# A nanobody against a VRR-NUC domain

The starting design is a 118-residue nanobody that sits against a largely helical surface of a VRR-NUC domain-containing protein from Amycolatopsis alkalitolerans. All structures and outcomes here come from computational prediction and have not been tested experimentally.

Target: MQVEVRTAAAELGIRCFHPHESRRDMPGWPDLVLFGRGGLIFRELKSTAGRVSRDQQLVGAELARAGADWAVWRPKDWLDGRIHRELNQLARVNKITH

Starting nanobody: QVQLVETGGGLVQPGGSLKLSCAASGSTSSIYVIGWYRQAPGKQRELVATMSKSGMTYSEDSVKGRFTISRDNAKNTVYLQMNSLKPEDTAVYYCNALTIRRGGGDYWGQGTQVTVSS

Folding the sequences together gives this model.
Amino acid sequence: MQVEVRTAAAELGIRCFHPHESRRDMPGWPDLVLFGRGGLIFRELKSTAGRVSRDQQLVGAELARAGADWAVWRPKDWLDGRIHRELNQLARVNKITH
Amino acid sequence: QVQLVETGGGLVQPGGSLKLSCAASGSTSSIYVIGWYRQAPGKQRELVATMSKSGMTYSEDSVKGRFTISRDNAKNTVYLQMNSLKPEDTAVYYCNALTIRRGGGDYWGQGTQVTVSS
Repeated sequence: MQVEVRTAAAELGIRCFHPHESRRDMPGWPDLVLFGRGGLIFRELKSTAGRVSRDQQLVGAELARAGADWAVWRPKDWLDGRIHRELNQLARVNKITH
Repeated sequence: QVQLVETGGGLVQPGGSLKLSCAASGSTSSIYVIGWYRQAPGKQRELVATMSKSGMTYSEDSVKGRFTISRDNAKNTVYLQMNSLKPEDTAVYYCNALTIRRGGGDYWGQGTQVTVSS
């Protein structure tokens, strides 16, 4: 999933940062930071059954309190189009509304 | 840029089987998720089963164990094998493809009717 997400982001011109050693620097830091002209998001990647750790929940809550868009992505979110919609929002540039 | 054509729908008795096909053409290398949705009369369209380019699959709980999504990359075709069909599976089945393109690429086929009745 991560490889596919990062590939899709690159194709859409979205900058995607994946910290190599986030567990050593800040336990619970999210797996991905993604941004483009349509915004900035923080995403924790989990397997279908994977649990969000306490450190991840705490960092996520602090990011949310600071006004950041933090959430979890699971394989279902790739397969049902949620991630596609979120990436397209980040890539959005001045949509024509008329 | 992507055209999707479904075939294989029809009338079948409860407990029967059908295999749906979705032939994709056009910019098919850009498809990263392809699969099936369905819409029964008076109901919202719902996800049935999807497959990623890497082969990951997802299916709705109501069809798990009965429906299997597969593909033939040489033919640019995805299949839905439907076994143990029930009257509640009666719907128009749509092929859907998600592409990696700026502005979003969400493509739909015309749909194929599946009717399960005795």

Residues are numbered sequentially along each chain, not by an antibody scheme. The nanobody's Val33, Met56 and Tyr58 gather around target Leu79, whose backbone makes a hydrogen bond with the nanobody's Thr50. Tyr32 in CDR1 and Leu98 in CDR3 lie against target His84, while CDR3's Ile100 reaches target Ala8 and Glu11.

Every replacement is made in the nanobody, and each design is compared with its parent, the best design up to that point.

## CDR2 and the surface around target Leu79

Problem 1. What happens when CDR2 receives two acidic replacements, T50D and S52E?

Solution. Computed binding goes down sharply, and the design cannot be placed reliably on the target. In the parent, Thr50 bonds to the target's Leu79 backbone, and Ser52 grazes target Glu4, Trp78 and Leu79. Carboxylates probably suit this partly greasy, partly acidic surface poorly, though either could be responsible.

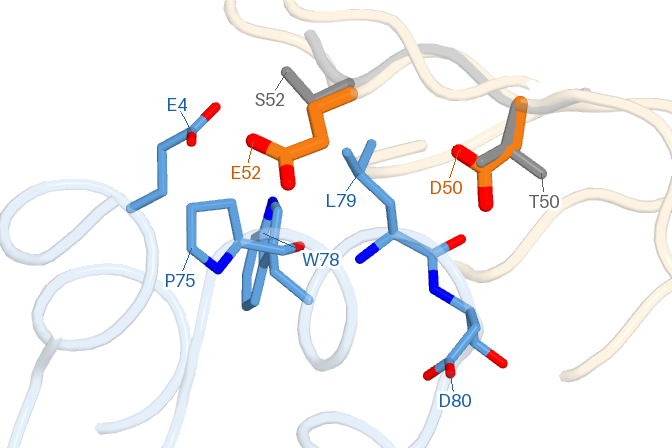
S52E and T50D laid onto the parent's pose near target Glu4, Trp78, Leu79 and Asp80, with old side chains gray, new ones orange and target residues blue. Here and below, any dashes link polar atoms that lie close in one sampled model; a bond that most other predictions lack is treated as absent in the text.

Problem 2. How does the parent respond to T50S and S52R in CDR2, with I100V in CDR3?

Solution. The modelled interaction gets weaker, with no dependable binding arrangement. Serine keeps the hydroxyl of Thr50, but arginine brings bulk and charge beside target Trp78 and Leu79, and valine shortens the side chain touching target Ala8 and Glu11. Their effects cannot be separated.

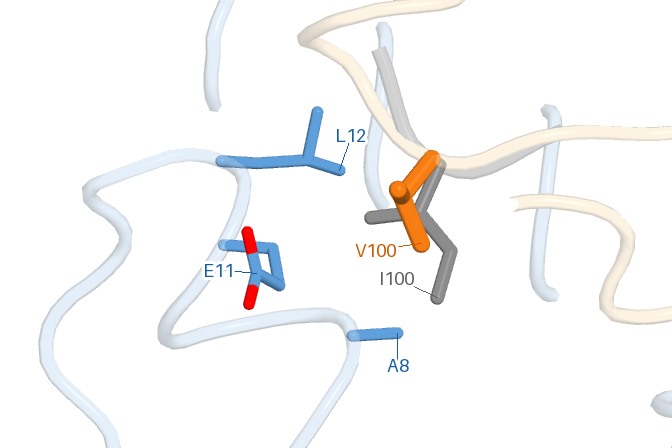
I100V laid onto the parent's pose beside target Ala8, Glu11 and Leu12.

## The loops facing target His84

Problem 3. What follows from Y32E and V33M in CDR1, together with L98H in CDR3?

Solution. There is a large drop in computed binding, and the placement becomes uncertain. The parent's Tyr32, Val33 and Leu98 together cover target Trp78, Leu79 and His84. Making two of them more polar and lengthening the third plausibly spoils that fit.

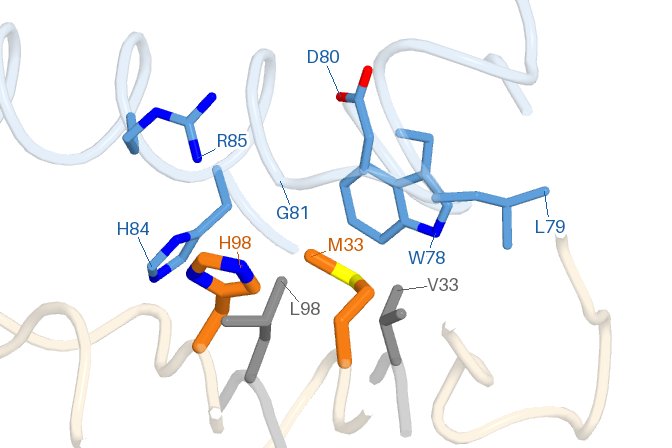
V33M and L98H with target Trp78, Leu79, Gly81 and His84.

Problem 4. Suppose CDR3 takes L98N, I100M and R101Y. How does the design fare?

Solution. Computed binding goes down, and the prediction settles on no convincing complex. The parent's Arg101 only brushes target Leu12 and Asn88, whereas Leu98 and Ile100 make closer nonpolar contacts. Losing the leucine against target His84 is one possible cause among the three.

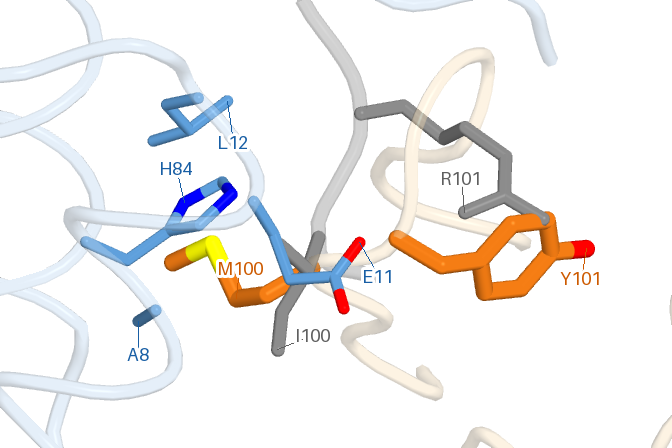
I100M and R101Y near target Ala8, Glu11, Leu12 and His84.

Problem 5. What is the effect of pairing M56E in CDR2 with L98Q in CDR3?

Solution. The modelled interaction gets much weaker, leaving the nanobody's position in doubt. Met56 rests on target Leu79 in the parent, and Leu98 on target His84. Both replacements put polar groups where hydrophobic side chains meet the target, which probably makes those positions costlier to bury.

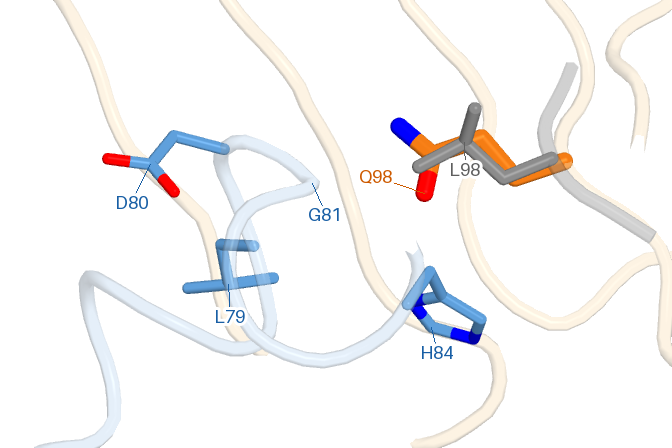
L98Q beside target Leu79, Asp80, Gly81 and His84.

Problem 6. What does L98E do by itself?

Solution. Computed binding falls steeply, with no trustworthy placement. Here the loss belongs to a single position. Glutamate replaces the leucine against target His84 and would lie near target Asp80, so the site probably favors a nonpolar side chain. That reading also fits the designs with histidine, asparagine or glutamine there.

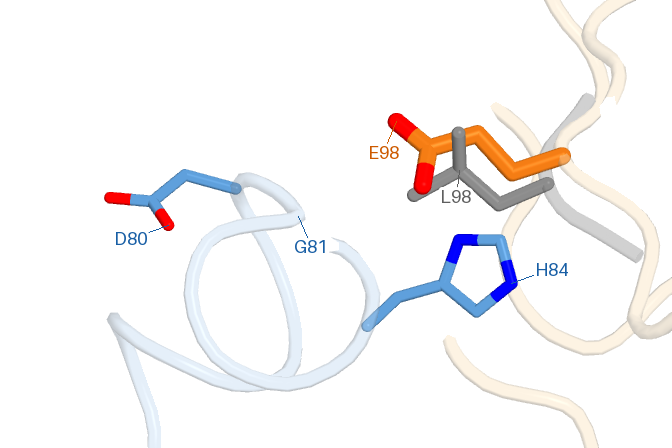
L98E near target Asp80, Gly81 and His84.

## Contacts with target Leu79 and Glu11

Problem 7. How does the single CDR2 replacement S52V compare with the parent?

Solution. The modelled interaction gets stronger, and this design becomes the parent. Where serine makes only glancing contact, valine nestles against target Trp78 and Leu79, a natural match for a small hydrophobic side chain.

The nanobody also resettles. Its Val33 moves from target Trp78 and Leu79 to Gly81 and His84, its Tyr32 leaves Trp78, and its framework Tyr37 gains a hydrogen bond to target Arg85. The gain may reflect this whole rearrangement.

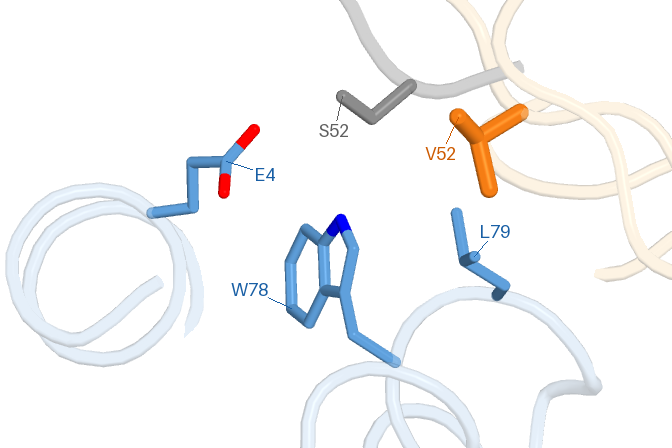
S52V beside target Glu4, Trp78 and Leu79.

Problem 8. What comes of T57N in CDR2 and I100N in CDR3?

Solution. Computed binding stays about level, so the parent is kept. Position 57 only skims target Leu79 with either residue. Asn100 gives up isoleucine's contacts with target Ala8 and His84, keeps Leu12 and forms a hydrogen bond to Glu11. Meanwhile, the nanobody's Tyr32 trades its bond to Glu11 for bonds to target Asn88 and the His84 backbone. The polar gains may offset the lost packing.

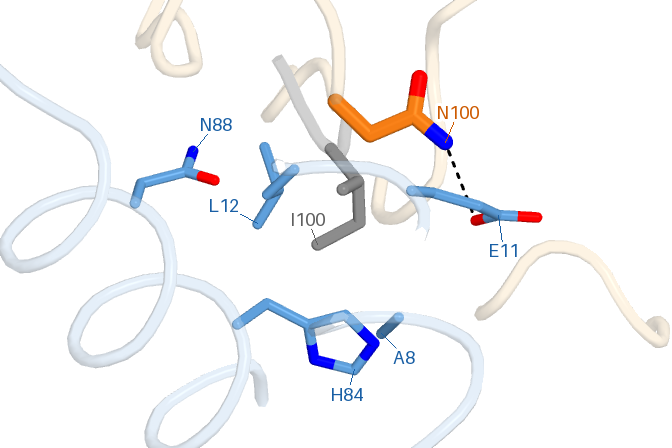
I100N among target Ala8, Glu11, Leu12, His84 and Asn88.

Problem 9. Where do Y32K in CDR1 and T50V in CDR2 take the design?

Solution. The modelled interaction becomes far weaker, and no reliable complex emerges. Lysine removes the ring that lies on target His84 and the hydroxyl that bonds to target Glu11. Valine resembles threonine in shape, but its side chain cannot bond to the target's Leu79 backbone. That lost bond is a plausible cause, although it is not tested alone.

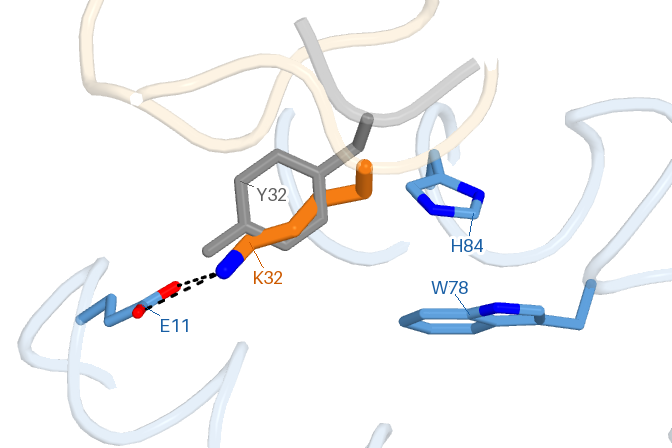
Y32K near target Glu11, Trp78 and His84.

## The region around target Arg85

Problem 10. What is the result of L98D and D106H, both in CDR3?

Solution. Computed binding goes far down, and the docking is unresolved. In this parent, Leu98 contacts target Gly81 and Arg85, and Asp106 forms a salt bridge with that arginine. Histidine removes the bridge's negative charge, while aspartate at 98 resembles the glutamate that is costly on its own. Both may contribute.

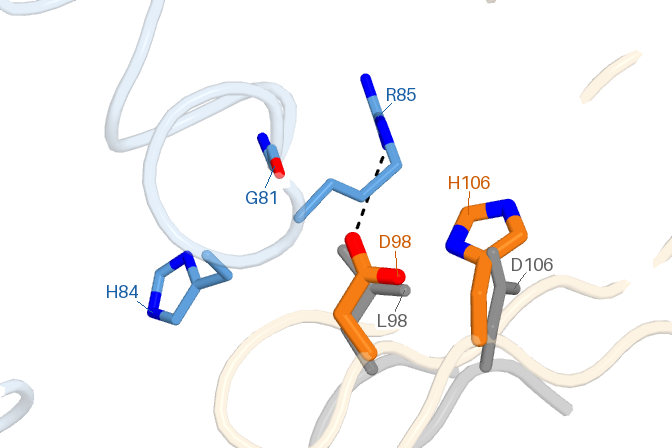
L98D and D106H beside target Gly81, His84 and Arg85.

Problem 11. How does the design respond to Y32N in CDR1 and D106E in CDR3?

Solution. Computed binding goes up, and both replacements pass into the new parent. Glu106 keeps the salt bridge to target Arg85 with a longer reach. Asn32 loses tyrosine's bond to target Glu11 and only grazes His84, while the nanobody's Arg102 regains a hydrogen bond to the target's Leu12 backbone. These contacts do not clearly explain the gain, but the ring at 32 is evidently dispensable here.

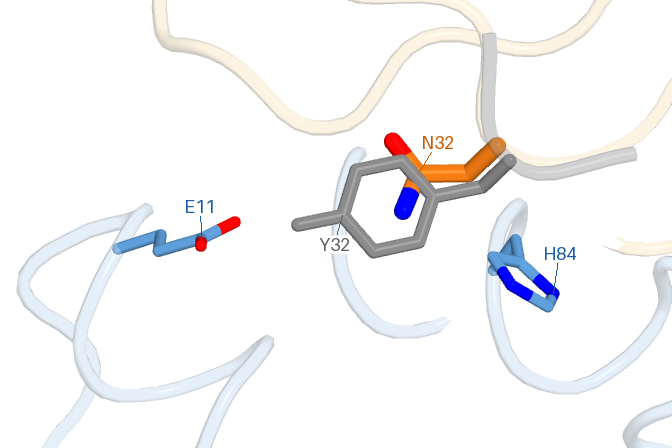
Y32N near target Glu11 and His84.

Problem 12. What happens with Y58H in CDR2 and E106R in CDR3?

Solution. The modelled interaction weakens greatly, and its geometry becomes unreliable. The parent's Tyr58 spreads across target Lys76, Leu79 and Asp80, which the smaller histidine may cover less well. Arginine at 106 replaces the salt-bridge partner of target Arg85 with a like charge. Either change could account for the loss.

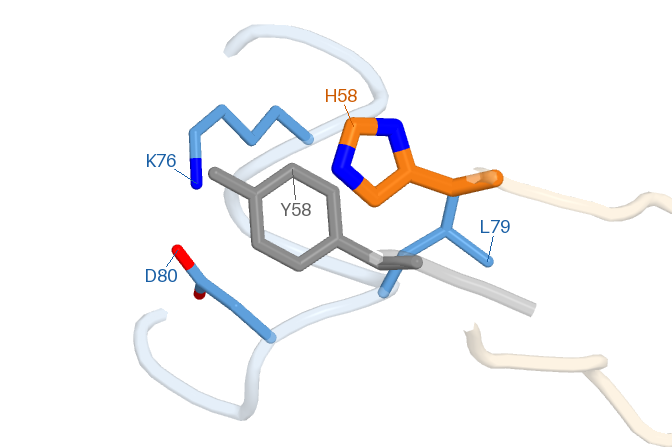
Y58H beside target Lys76, Leu79 and Asp80.

## The surfaces facing nanobody positions 100 and 52

Problem 13. What does the CDR3 replacement I100Y do alone?

Solution. Computed binding is essentially unchanged, and the parent stays. Tyrosine retains isoleucine's contacts with target Ala8, Leu12 and His84, reaches Glu11 and adds a hydrogen bond to His84. However, the nanobody's Arg102 loses its bond to the Leu12 backbone, perhaps cancelling the benefit.

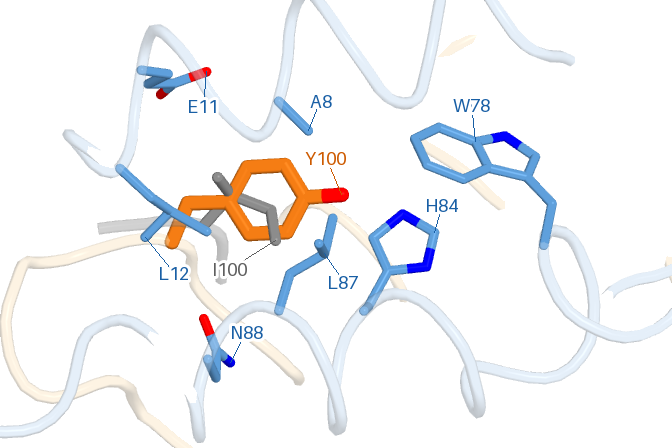
I100Y among target Ala8, Glu11, Leu12, Trp78 and His84.

Problem 14. What if V52S restores the original serine in CDR2?

Solution. The modelled interaction gets weaker, so the parent keeps its valine. Close contact with target Leu79 gives way to a light touch, and the nanobody slides. Its Val33 returns to target Trp78 and Leu79, and its Tyr37 loses the bond to target Arg85. With this CDR3, the arrangement that accompanies valine appears preferable.

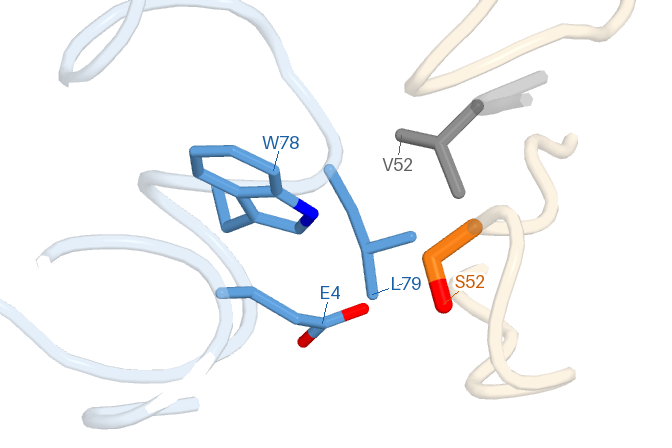
V52S beside target Glu4, Trp78 and Leu79.

Problem 15. How do V52W in CDR2 and E106Q in CDR3 compare with the parent?

Solution. Computed binding drops a long way, with no credible placement. Tryptophan may be too large for the space valine occupies against target Leu79, and neutral glutamine cannot keep the salt bridge to target Arg85. The two effects are not separated.

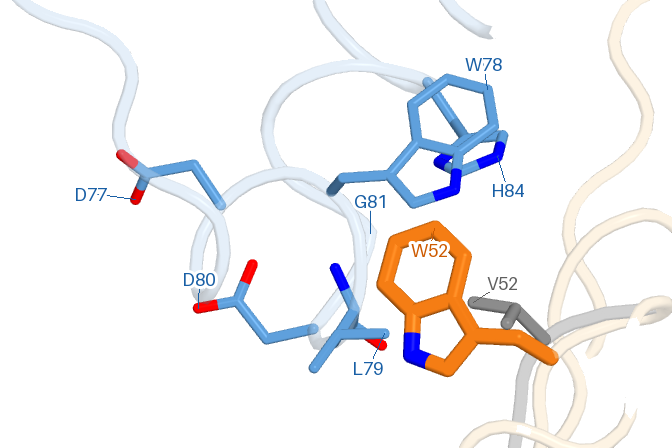
V52W laid onto the parent's pose near target Trp78, Leu79, Asp80 and His84.

Problem 16. What results from combining V52S in CDR2 with I100Y and R102G in CDR3?

Solution. The modelled interaction gets stronger, and all three replacements are kept. Tyr100 holds isoleucine's contacts with target Ala8, Leu12 and His84, extends to Trp78 and Leu87, and bonds to the His84 backbone. Gly102 gives up arginine's hold on Leu12 and has no lasting contact. Ser52 again only brushes the target as the nanobody repositions, bringing its Val33 onto Trp78 and Leu79 and its Leu98 onto His84.

Alone, V52S lowers computed binding and I100Y leaves it level. Glycine may let CDR3 seat the tyrosine more deeply, but R102G is never tested separately, so the gain belongs to the combination.

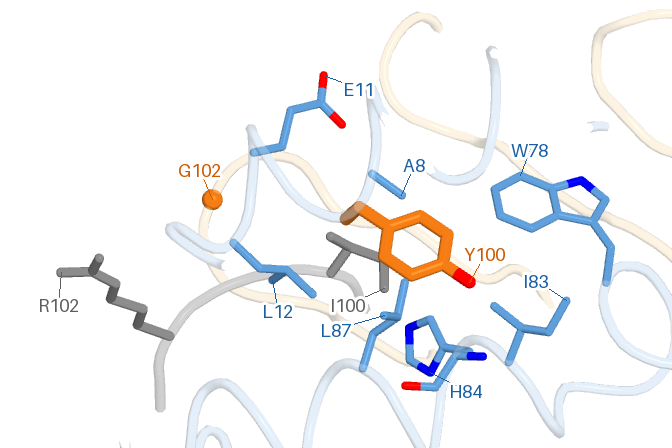
I100Y and R102G with target Ala8, Leu12, Trp78, His84 and Leu87.

## What this target wants from a binder

Design 16 is the best overall, with a confidently modelled interface and far stronger predicted binding than the start. It differs from the start by Y32N, I100Y, R102G and D106E.

Final nanobody: QVQLVETGGGLVQPGGSLKLSCAASGSTSSINVIGWYRQAPGKQRELVATMSKSGMTYSEDSVKGRFTISRDNAKNTVYLQMNSLKPEDTAVYYCNALTYRGGGGEYWGQGTQVTVSS

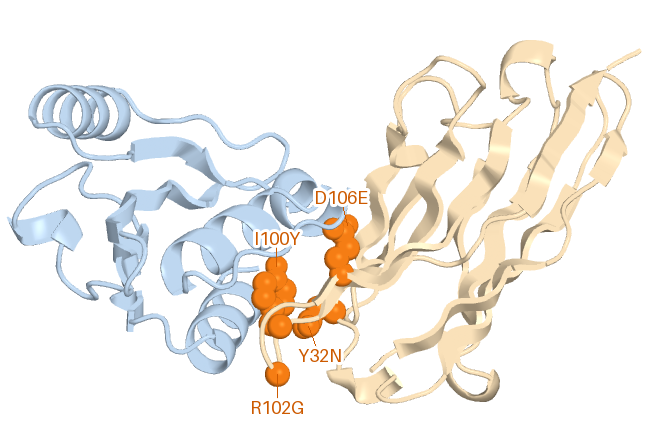
The whole final complex, with the target pale blue, the nanobody pale orange and the side chains that differ from the start as orange spheres.

Around target Leu79, the predictions favor hydrophobic cover from the nanobody's Val33 and Tyr58, with a hydroxyl at position 50 to bond to the target backbone. Framework Leu47 and Tyr37 support this patch at target Asp80. Position 52 appears to suit a small residue, valine or serine depending on CDR3.

Around target His84, they favor nonpolar leucine at nanobody position 98, and tyrosine at 100 in combination with Gly102 and Ser52. That ring spans the target's helical surface from Ala8 and Leu12 to Trp78 and Leu87. The backbones of the nanobody's Thr99, Gly104 and Gly105 add hydrogen bonds to His84, with Gly104 also reaching target Asn88.

The clearest thing to avoid is an acidic residue at nanobody position 98. Other polar residues there, bulky or charged residues at 52, and loss of the hydroxyl at 50 also accompany weaker predicted binding, though only alongside other replacements. The same caveat applies to removing the acid at 106, whose salt bridge to target Arg85 appears in earlier parents but is not among the final design's main contacts.